# Changes to a minibinder against a bacterial cupin

The target is a bacterial cupin type-2 domain-containing protein.

Target sequence: MSDYQYPKSPEKTVFIKNGEGKKFKGAKEYFTGDVEVEILTEPNEDSHFSVAYVTFEAGARTAWHTHPCGQHLVVVEGIGLTQEEGGEVLEFHAGEALYCPKDKKHWHGASPDCRMKHIAITGDKDGNNVTWLEHVTDEEYNAYKKNK

Starting binder sequence: GLTIPEIYEKFKDAAKDVYTYQAEYGYWLLDVEDKNGKIHWYLVKPEDVPKAFEAVKRIRARI

Here is the predicted structure of the unmutated complex.
């Protein structure tokens, strides 16, 4: 039985200046290549989402994974790659967004040619927002064919 | 960074709130809001998450 308690909503607007989010490197257990994370806002009792910038260096990507409450990604720089289980690798470019539904197995990352930065808005369920699965192999990643 | 026991000792009588949640990117965050409203945050590896939940419970019991 879960008795998880979110923090109370702030009484005033929270303002996070450029570069002042919580920064860390993505754990190598769940990423290939270099990934930097900047958490901007966190879940609270009224807003069960986290919001982050995530920067993937060229060729970097997540492991396969699922989200119990889905995830929105919006590219702000570069070209993102994504694939859901059983589907093709798709590009999404700066200004474009995707929504990964609840429990859908997928991965995302940067193209092989340039870094990619996106906003991630990730739904939260009692403190949990992801289940990590296997790494995306070089063979799976390189099946992407740019300039086709 | 501090160990979970060290975080407890530092904040057991100095916290206004404390919580933990999965940061997605291979860690959990353990956040402590002090009595001045400042957030202190720590990365928690998955194997230490049970300790983080216990620390949250223990600190909250003293607030």
């Amino acid at each position: 039985m879960s008795d998880y308690q979110y923090p109370k909503s702030p009484e005033k607007t929270v303002f996070i200046k450029n570069g002042e989010g919580k920064k860390f490197k993505g754990a190598k257990e769940y990423f290939t290549g270099d990934v930097e994370v900047e958490i901007l806002t966190e879940p609270n009792e009224d807003s069960h989402f986290s919001v982050a910038y995530v920067t993937f260096e060229a060729g970097a990507r997540t492991a396969w994974h699922t989200h119990p409450c889905g995830q929105h990604l919006v590219v702000v720089e570069g070209i993102g790659l994504t694939q859901e289980e059983g589907g093709e690798v798709l590009e999404f470019h700066a200004g474009e967004a995707l929504y990964c539904p609840k429990d859908k197995k997928h991965w995302h990352g940067a193209s092989p040619d340039c870094r990619m930065k996106h906003i991630a808005i990730t739904g939260d369920k009692d403190g949990n927002n992801v289940t990590w699965l296997e790494h995306v192999t070089d063979e799976e990643y390189n099946a992407y064919k740019k300039n086709k | 960074g501090l160990t979970i026991p060290e975080i407890y000792e530092k904040f057991k009588d100095a916290a206004k709130d404390v919580y933990t949640y999965q940061a997605e990117y291979g860690y959990w965050l353990l956040d402590v809001e002090d009595k001045n409203g400042k957030i202190h945050w720590y990365l928690v590896k998955p194997e230490d998450v049970p300790k983080a939940f216990e620390a949250v419970k223990r600190i909250r019991a003293r607030i």

All structures and outcomes here are computed rather than measured, so each verdict on binding is a prediction from a modelled interface.

1. Q22L changes the first strand of the starting design, our initial reference. Binder Q22 pairs its backbone with target G127 and hydrogen-bonds to target N129 and V130. The change is predicted to be severely damaging. The mutant cannot be placed reliably on the target, which suggests that the starting pose depends on glutamine's polar side chain.

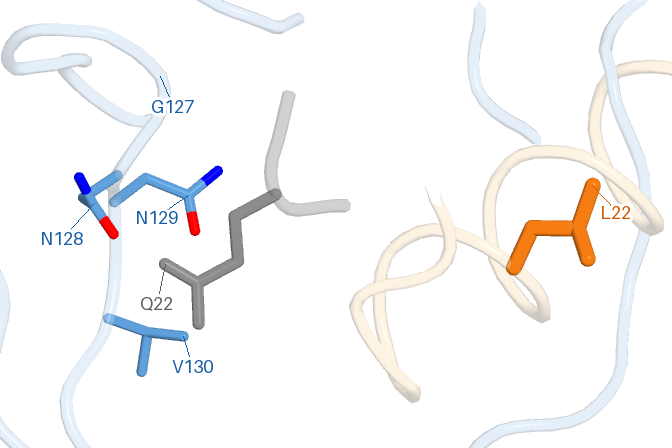
Q22L laid onto the reference pose near target G127, N129 and V130, with the old side chain gray, the new one orange and target residues blue. The close-ups each come from a single predicted structure, whose polar contacts are dashed; the text goes by what most predictions agree on, which may be fewer bonds.

2. Q22S+E24W+L43F+R60S alters Q22 along with binder E24, which hydrogen-bonds to target Q71 and T122. Binder L43 rests against target F24, and R60 bonds to target Q5. A far weaker binder is expected, and no dependable pose emerges. Tryptophan may be too bulky for the glutamate's polar site, though its effect is not isolated.

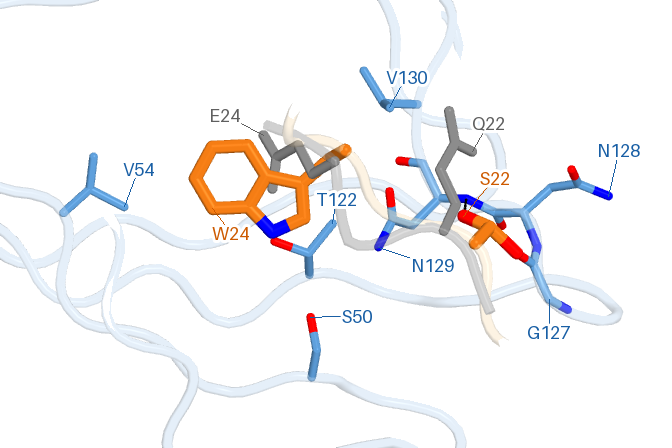
E24W and Q22S with target S50, V54, T122 and G127 to V130.

3. Y19H+E24R+Y27K+L43V replaces binder E24 and L43 along with Y19, which touches target P7 and E42, and Y27, which lies against target F24 and A27. The combination is predicted to be very damaging. Its placement is uncertain; charge reversal at position 24 and the loss of the tyrosine contacts are both plausible causes.

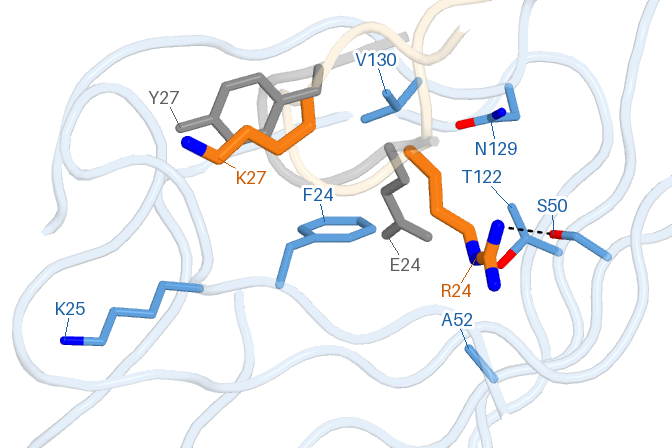
E24R and Y27K with target F24, K25, S50 and T122.

4. Y21E+Y25H+L29I+F53I includes the binder's loop residue Y25, which nestles among target F24, F31, V37, I39 and V54. Binder Y21 bonds to target E42, L29 grazes the target, and F53 meets target Y4. This mutant is expected to be a much weaker binder. There is no trustworthy pose, but the smaller, more polar histidine may suit that hydrophobic pocket poorly.

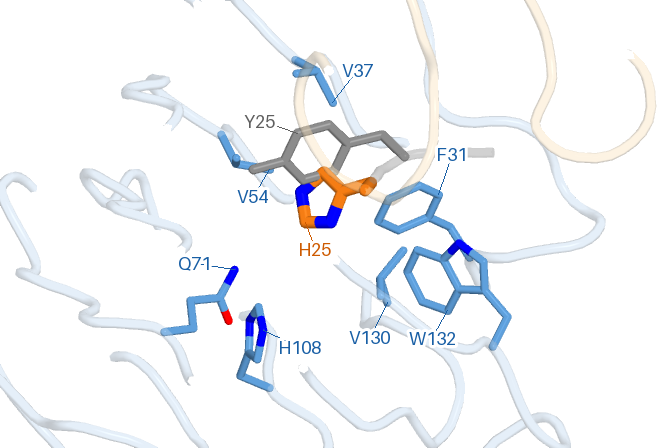
Y25H with target F31, V37, V54, H108 and W132.

5. Q22R+E24V+Y25P+L29F replaces the binder's hydrogen-bonding Q22 and E24, pocket-filling Y25 and peripheral L29. Heavy damage is predicted, and the binding geometry is unresolved. Proline lacks both an aromatic ring and a backbone NH, so it could disrupt the loop's contacts, although any of the changes may contribute.

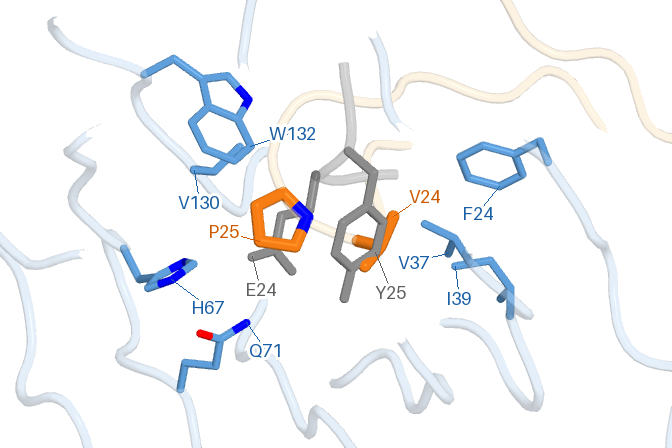
Y25P and E24V laid onto the reference pose near target F24, V37, Q71 and W132.

6. T20S+E24A+D31E+R60I revisits binder E24 and R60. It also changes T20, whose backbone bonds to target Y4, and D31, which forms a salt bridge with target K22. The mutant is expected to bind far more weakly and finds no convincing placement. T20S and D31E are chemically conservative, so suspicion falls more on the polar groups lost at positions 24 and 60.

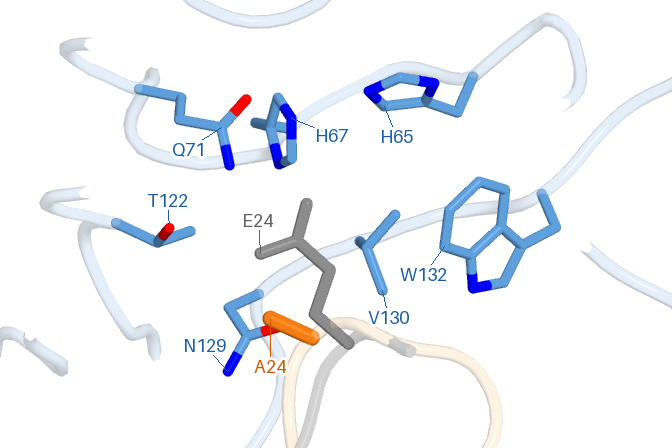
E24A with target H67, Q71, T122 and W132.

7. In L2P+D17E+T20L+F53M, binder L2 has no lasting target contact, D17 brushes target P7 and K8, and T20 and F53 both meet target Y4. The set is predicted to be tolerated, without gain, and the reference stays. L20 keeps the backbone bond, plausibly because it needs no particular side chain. M53 loses steady contact with the target at no evident net cost.

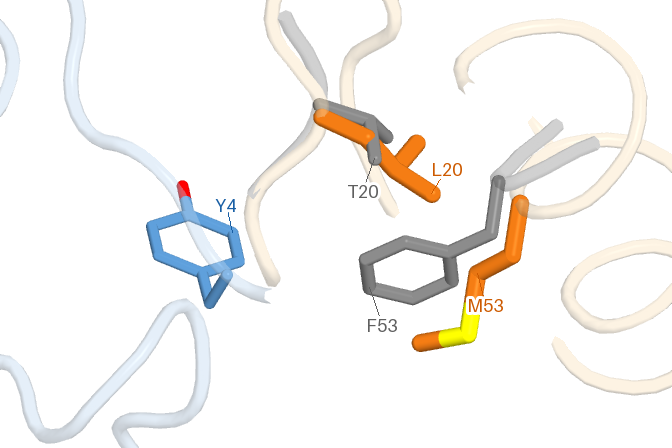
T20L and F53M with target Y4.

8. A23L enlarges a first-strand alanine that only skims target F24, I39 and N129. A weaker binder is expected. Yet L23 now presses against target F24 and I39, and binder Y25 and L29 gain contacts too. These gains do not explain the result; perhaps leucine fits here only with strain.

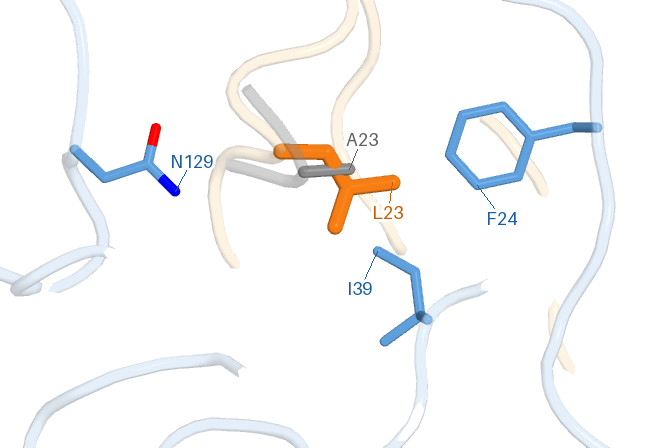
A23L with target F24, I39 and N129.

9. F53L removes a ring in the binder's second helix that leans on target Y4. The change is predicted to be neutral and is not kept. L53 only grazes target M1 and Y4, and binder R60 loses its bond to the backbone of target Q5. The aromatic contact therefore seems dispensable.

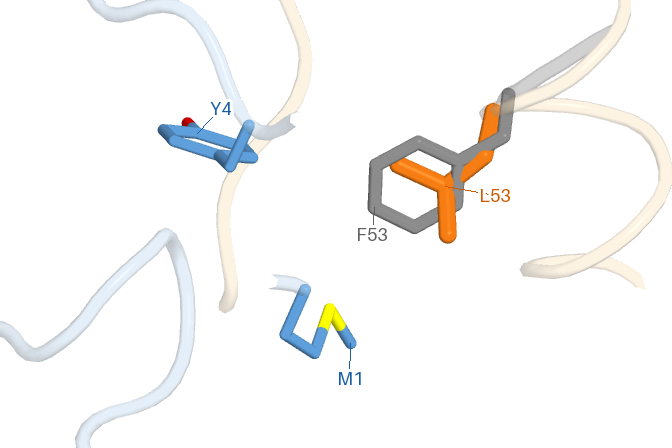
F53L with target M1 and Y4.

10. P46S replaces a second-helix proline in glancing contact with target Y30. Predicted binding is about the same, so the reference stands. Serine makes an equally faint contact, as suits a position at the rim. Binder Y19 loses its hydrogen bond to target E42, apparently at little cost.

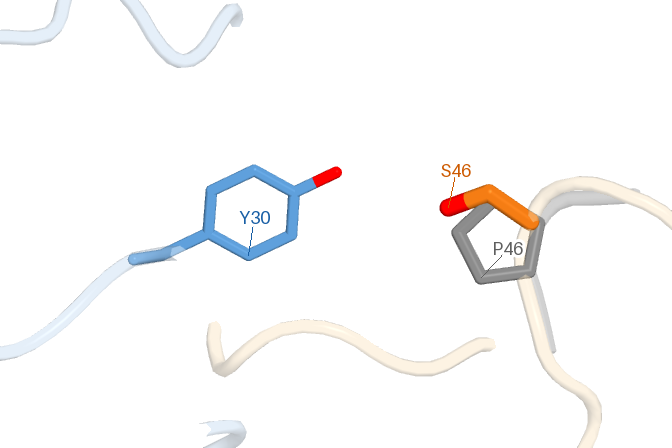
P46S with target Y30.

11. Y21K+E24D+L29I+W41M alters binder Y21, beside target E42 and P43, and E24, bonded to target Q71 and T122. It also changes peripheral L29 and W41, which lies against target K22. The set is predicted to be highly damaging, leaving no credible pose. Aspartate keeps the charge but may not reach glutamate's partners, and the lost aromatic rings could matter as much.

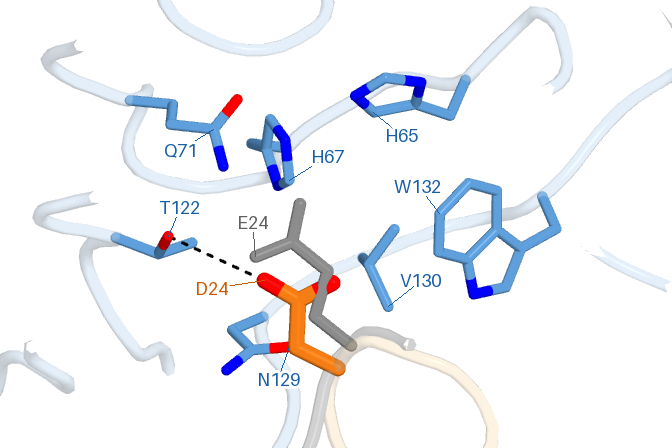
E24D with target H67, Q71, T122 and N129.

12. A23V puts a short, branched side chain where alanine skims target F24, I39 and N129. It is predicted to be strongly advantageous, and this mutant becomes the reference. V23 sits against target I39 and S50, its backbone bonds to target N129, and the pose shifts. Binder Y25 now reaches target T62, H108 and W132, while binder Y21 trades its hydrogen bond with target E42 for one with target K22. Valine favors strands and is more compact than leucine, which may let it fill this space without strain.

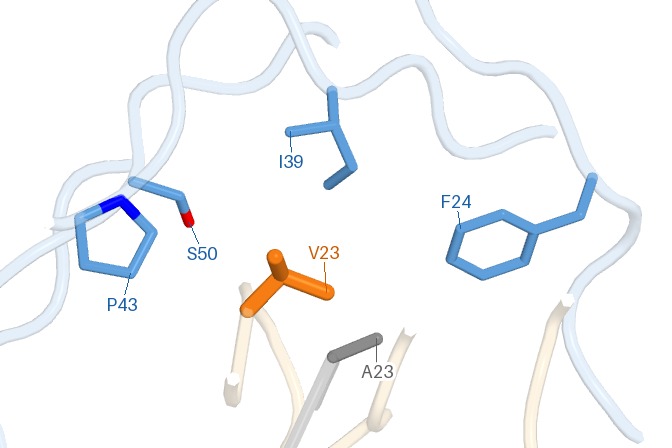
A23V with target F24, I39, P43 and S50.

13. Q22N shortens a binder side chain that now hydrogen-bonds to target G127 and N129. The mutant is expected to be a much weaker binder. N22 holds only target G127, and neighboring binder V23 loses its contacts with target S50 and N129. The shorter amide probably cannot keep this stretch of strand seated.

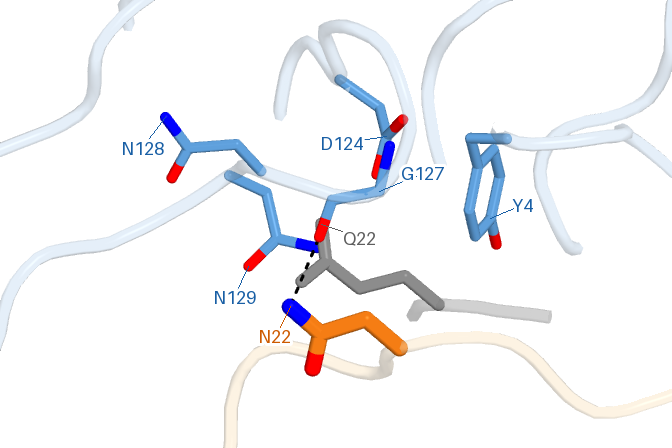
Q22N with target Y4, G127 and N129.

14. Q22V+E24Q+Y25E+L43I changes binder Q22 at the target's G127 to N129 loop, E24 at target Q71 and T122, Y25 in its pocket, and L43 beside target F24. Together the changes are predicted to be damaging. V22 lies along the loop and I43 retains its contact, but Q24 lacks the bond to target Q71, and E25 loses target V37, V54, T62 and H108. Putting a charge in that largely hydrophobic pocket is a likely contributor.

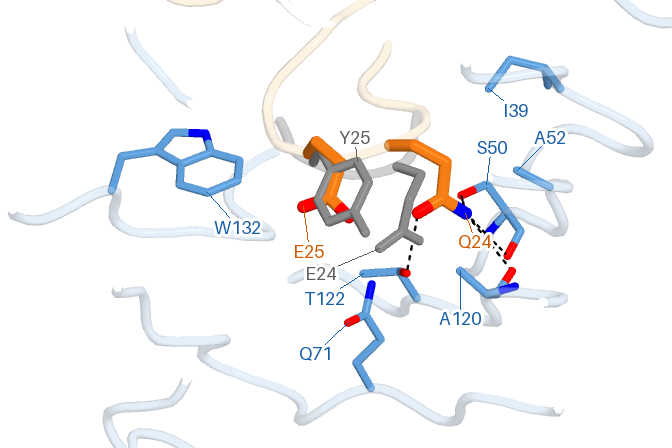
Y25E and E24Q with target S50, A52, Q71, T122 and W132.

15. In T20V+Q22L+F53M+A55L, binder T20 brushes target Y4 and Q5, Q22 bonds to target G127 and N129, F53 meets target Y4, and A55 has no stable contact. A stronger binder is expected, and all four changes join A23V in the reference. L22 nestles against target Y4, D124 and G127 to N129, while M53 touches target M1 and Y4; V20 and L55 make little or no contact. Q22L was very damaging in mutant 1, so the pose shifted by A23V may let packing replace glutamine's hydrogen bonds. The accompanying changes could also be responsible, and none can be credited alone.

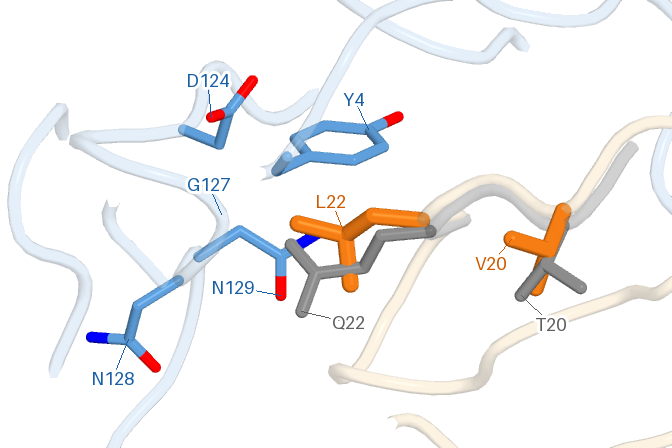
Q22L and T20V with target Y4, D124 and G127 to N129.

16. L43I rearranges a third-strand side chain resting on target F24. It is predicted to be tolerated, with no advantage, and is not carried forward. Isoleucine preserves that contact, although binder L29 parts from target K22. Either aliphatic shape seems adequate here.

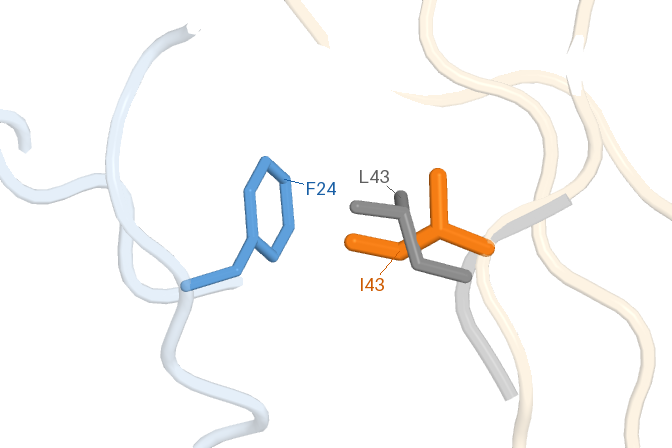
L43I with target F24.

17. Y19W+L22Y+Y25M+Y27R changes binder Y19 beside target P7, L22 against the target loop, Y25 in the pocket, and Y27 against target F24 and Y30. The mutant is expected to be far weaker as a binder and cannot be positioned with confidence. Losing the rings at 25 and 27, or crowding position 22, could account for this.

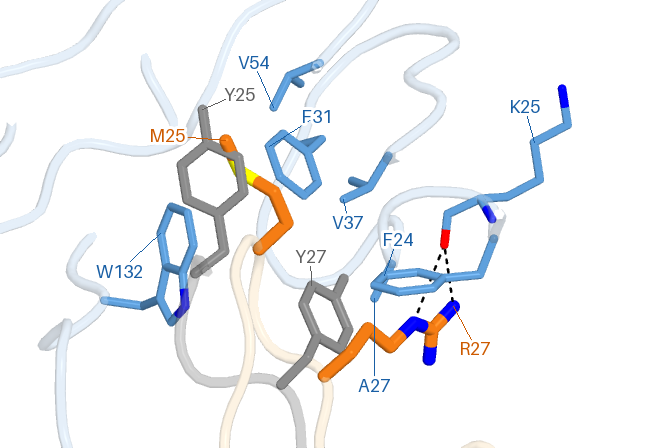
Y25M and Y27R with target F24, A27, F31, V54 and W132.

18. E24F replaces the binder glutamate that lies against target A52 and A120 and bonds to target Q71 and T122. The change is predicted to be severely damaging. The ring gains contacts with target V54 and I121, but the side-chain hydrogen bonds vanish, and binder Y25 loses target V37 and T62. Hydrophobic bulk apparently cannot replace the polar interactions and may displace the neighboring tyrosine.

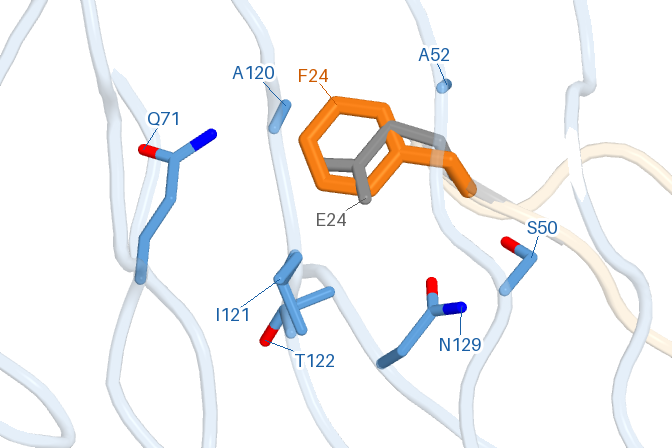
E24F with target A52, Q71, A120, I121 and T122.

The best design overall is mutant 15, which carries T20V+Q22L+A23V+F53M+A55L and is expected to be a far stronger binder than the start. Its interface is modelled with confidence.

Final binder sequence: GLTIPEIYEKFKDAAKDVYVYLVEYGYWLLDVEDKNGKIHWYLVKPEDVPKAMELVKRIRARI

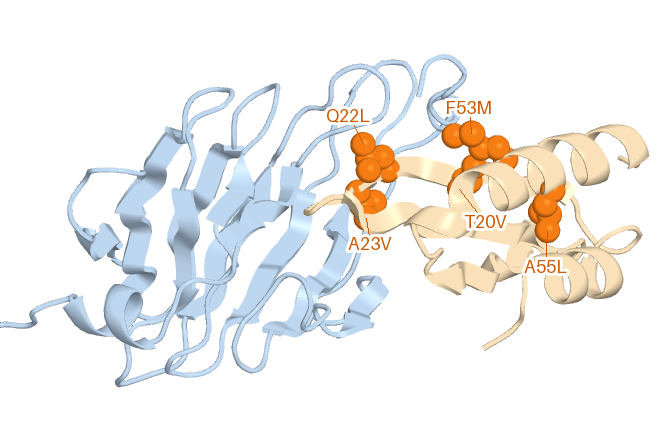
The whole final complex, with the target pale blue, the binder pale orange and side chains that differ from the start as orange spheres.

The predictions favor an interface built on binder positions 22 to 25. The clearest gain is a compact, branched valine at 23, against target I39 and S50, where leucine does worse than alanine. Position 24 favors glutamate, which reaches target Q71 and T122. Every mutant replacing it fares worse, although only E24F tests it alone. Position 25 appears to favor tyrosine among target F31, V37, V54, H108 and W132, on evidence from combined changes. Position 22 depends on context: glutamine suits the starting pose, while leucine works alongside V23 and the other final changes.

Around this core, the favored model keeps binder Y21 near target E42, Y27 and an aliphatic residue at 43 against target F24, and D31 paired with target K22. Binder positions 20, 46 and 53 are more permissive. The predictions argue against shortening Q22 to asparagine, overfilling position 23, trading the polar contacts at 24 for bulk, or giving up the tyrosine at 25. Added contacts alone do not ensure better predicted binding, and a change rejected in one pose can be worth retesting once the pose shifts.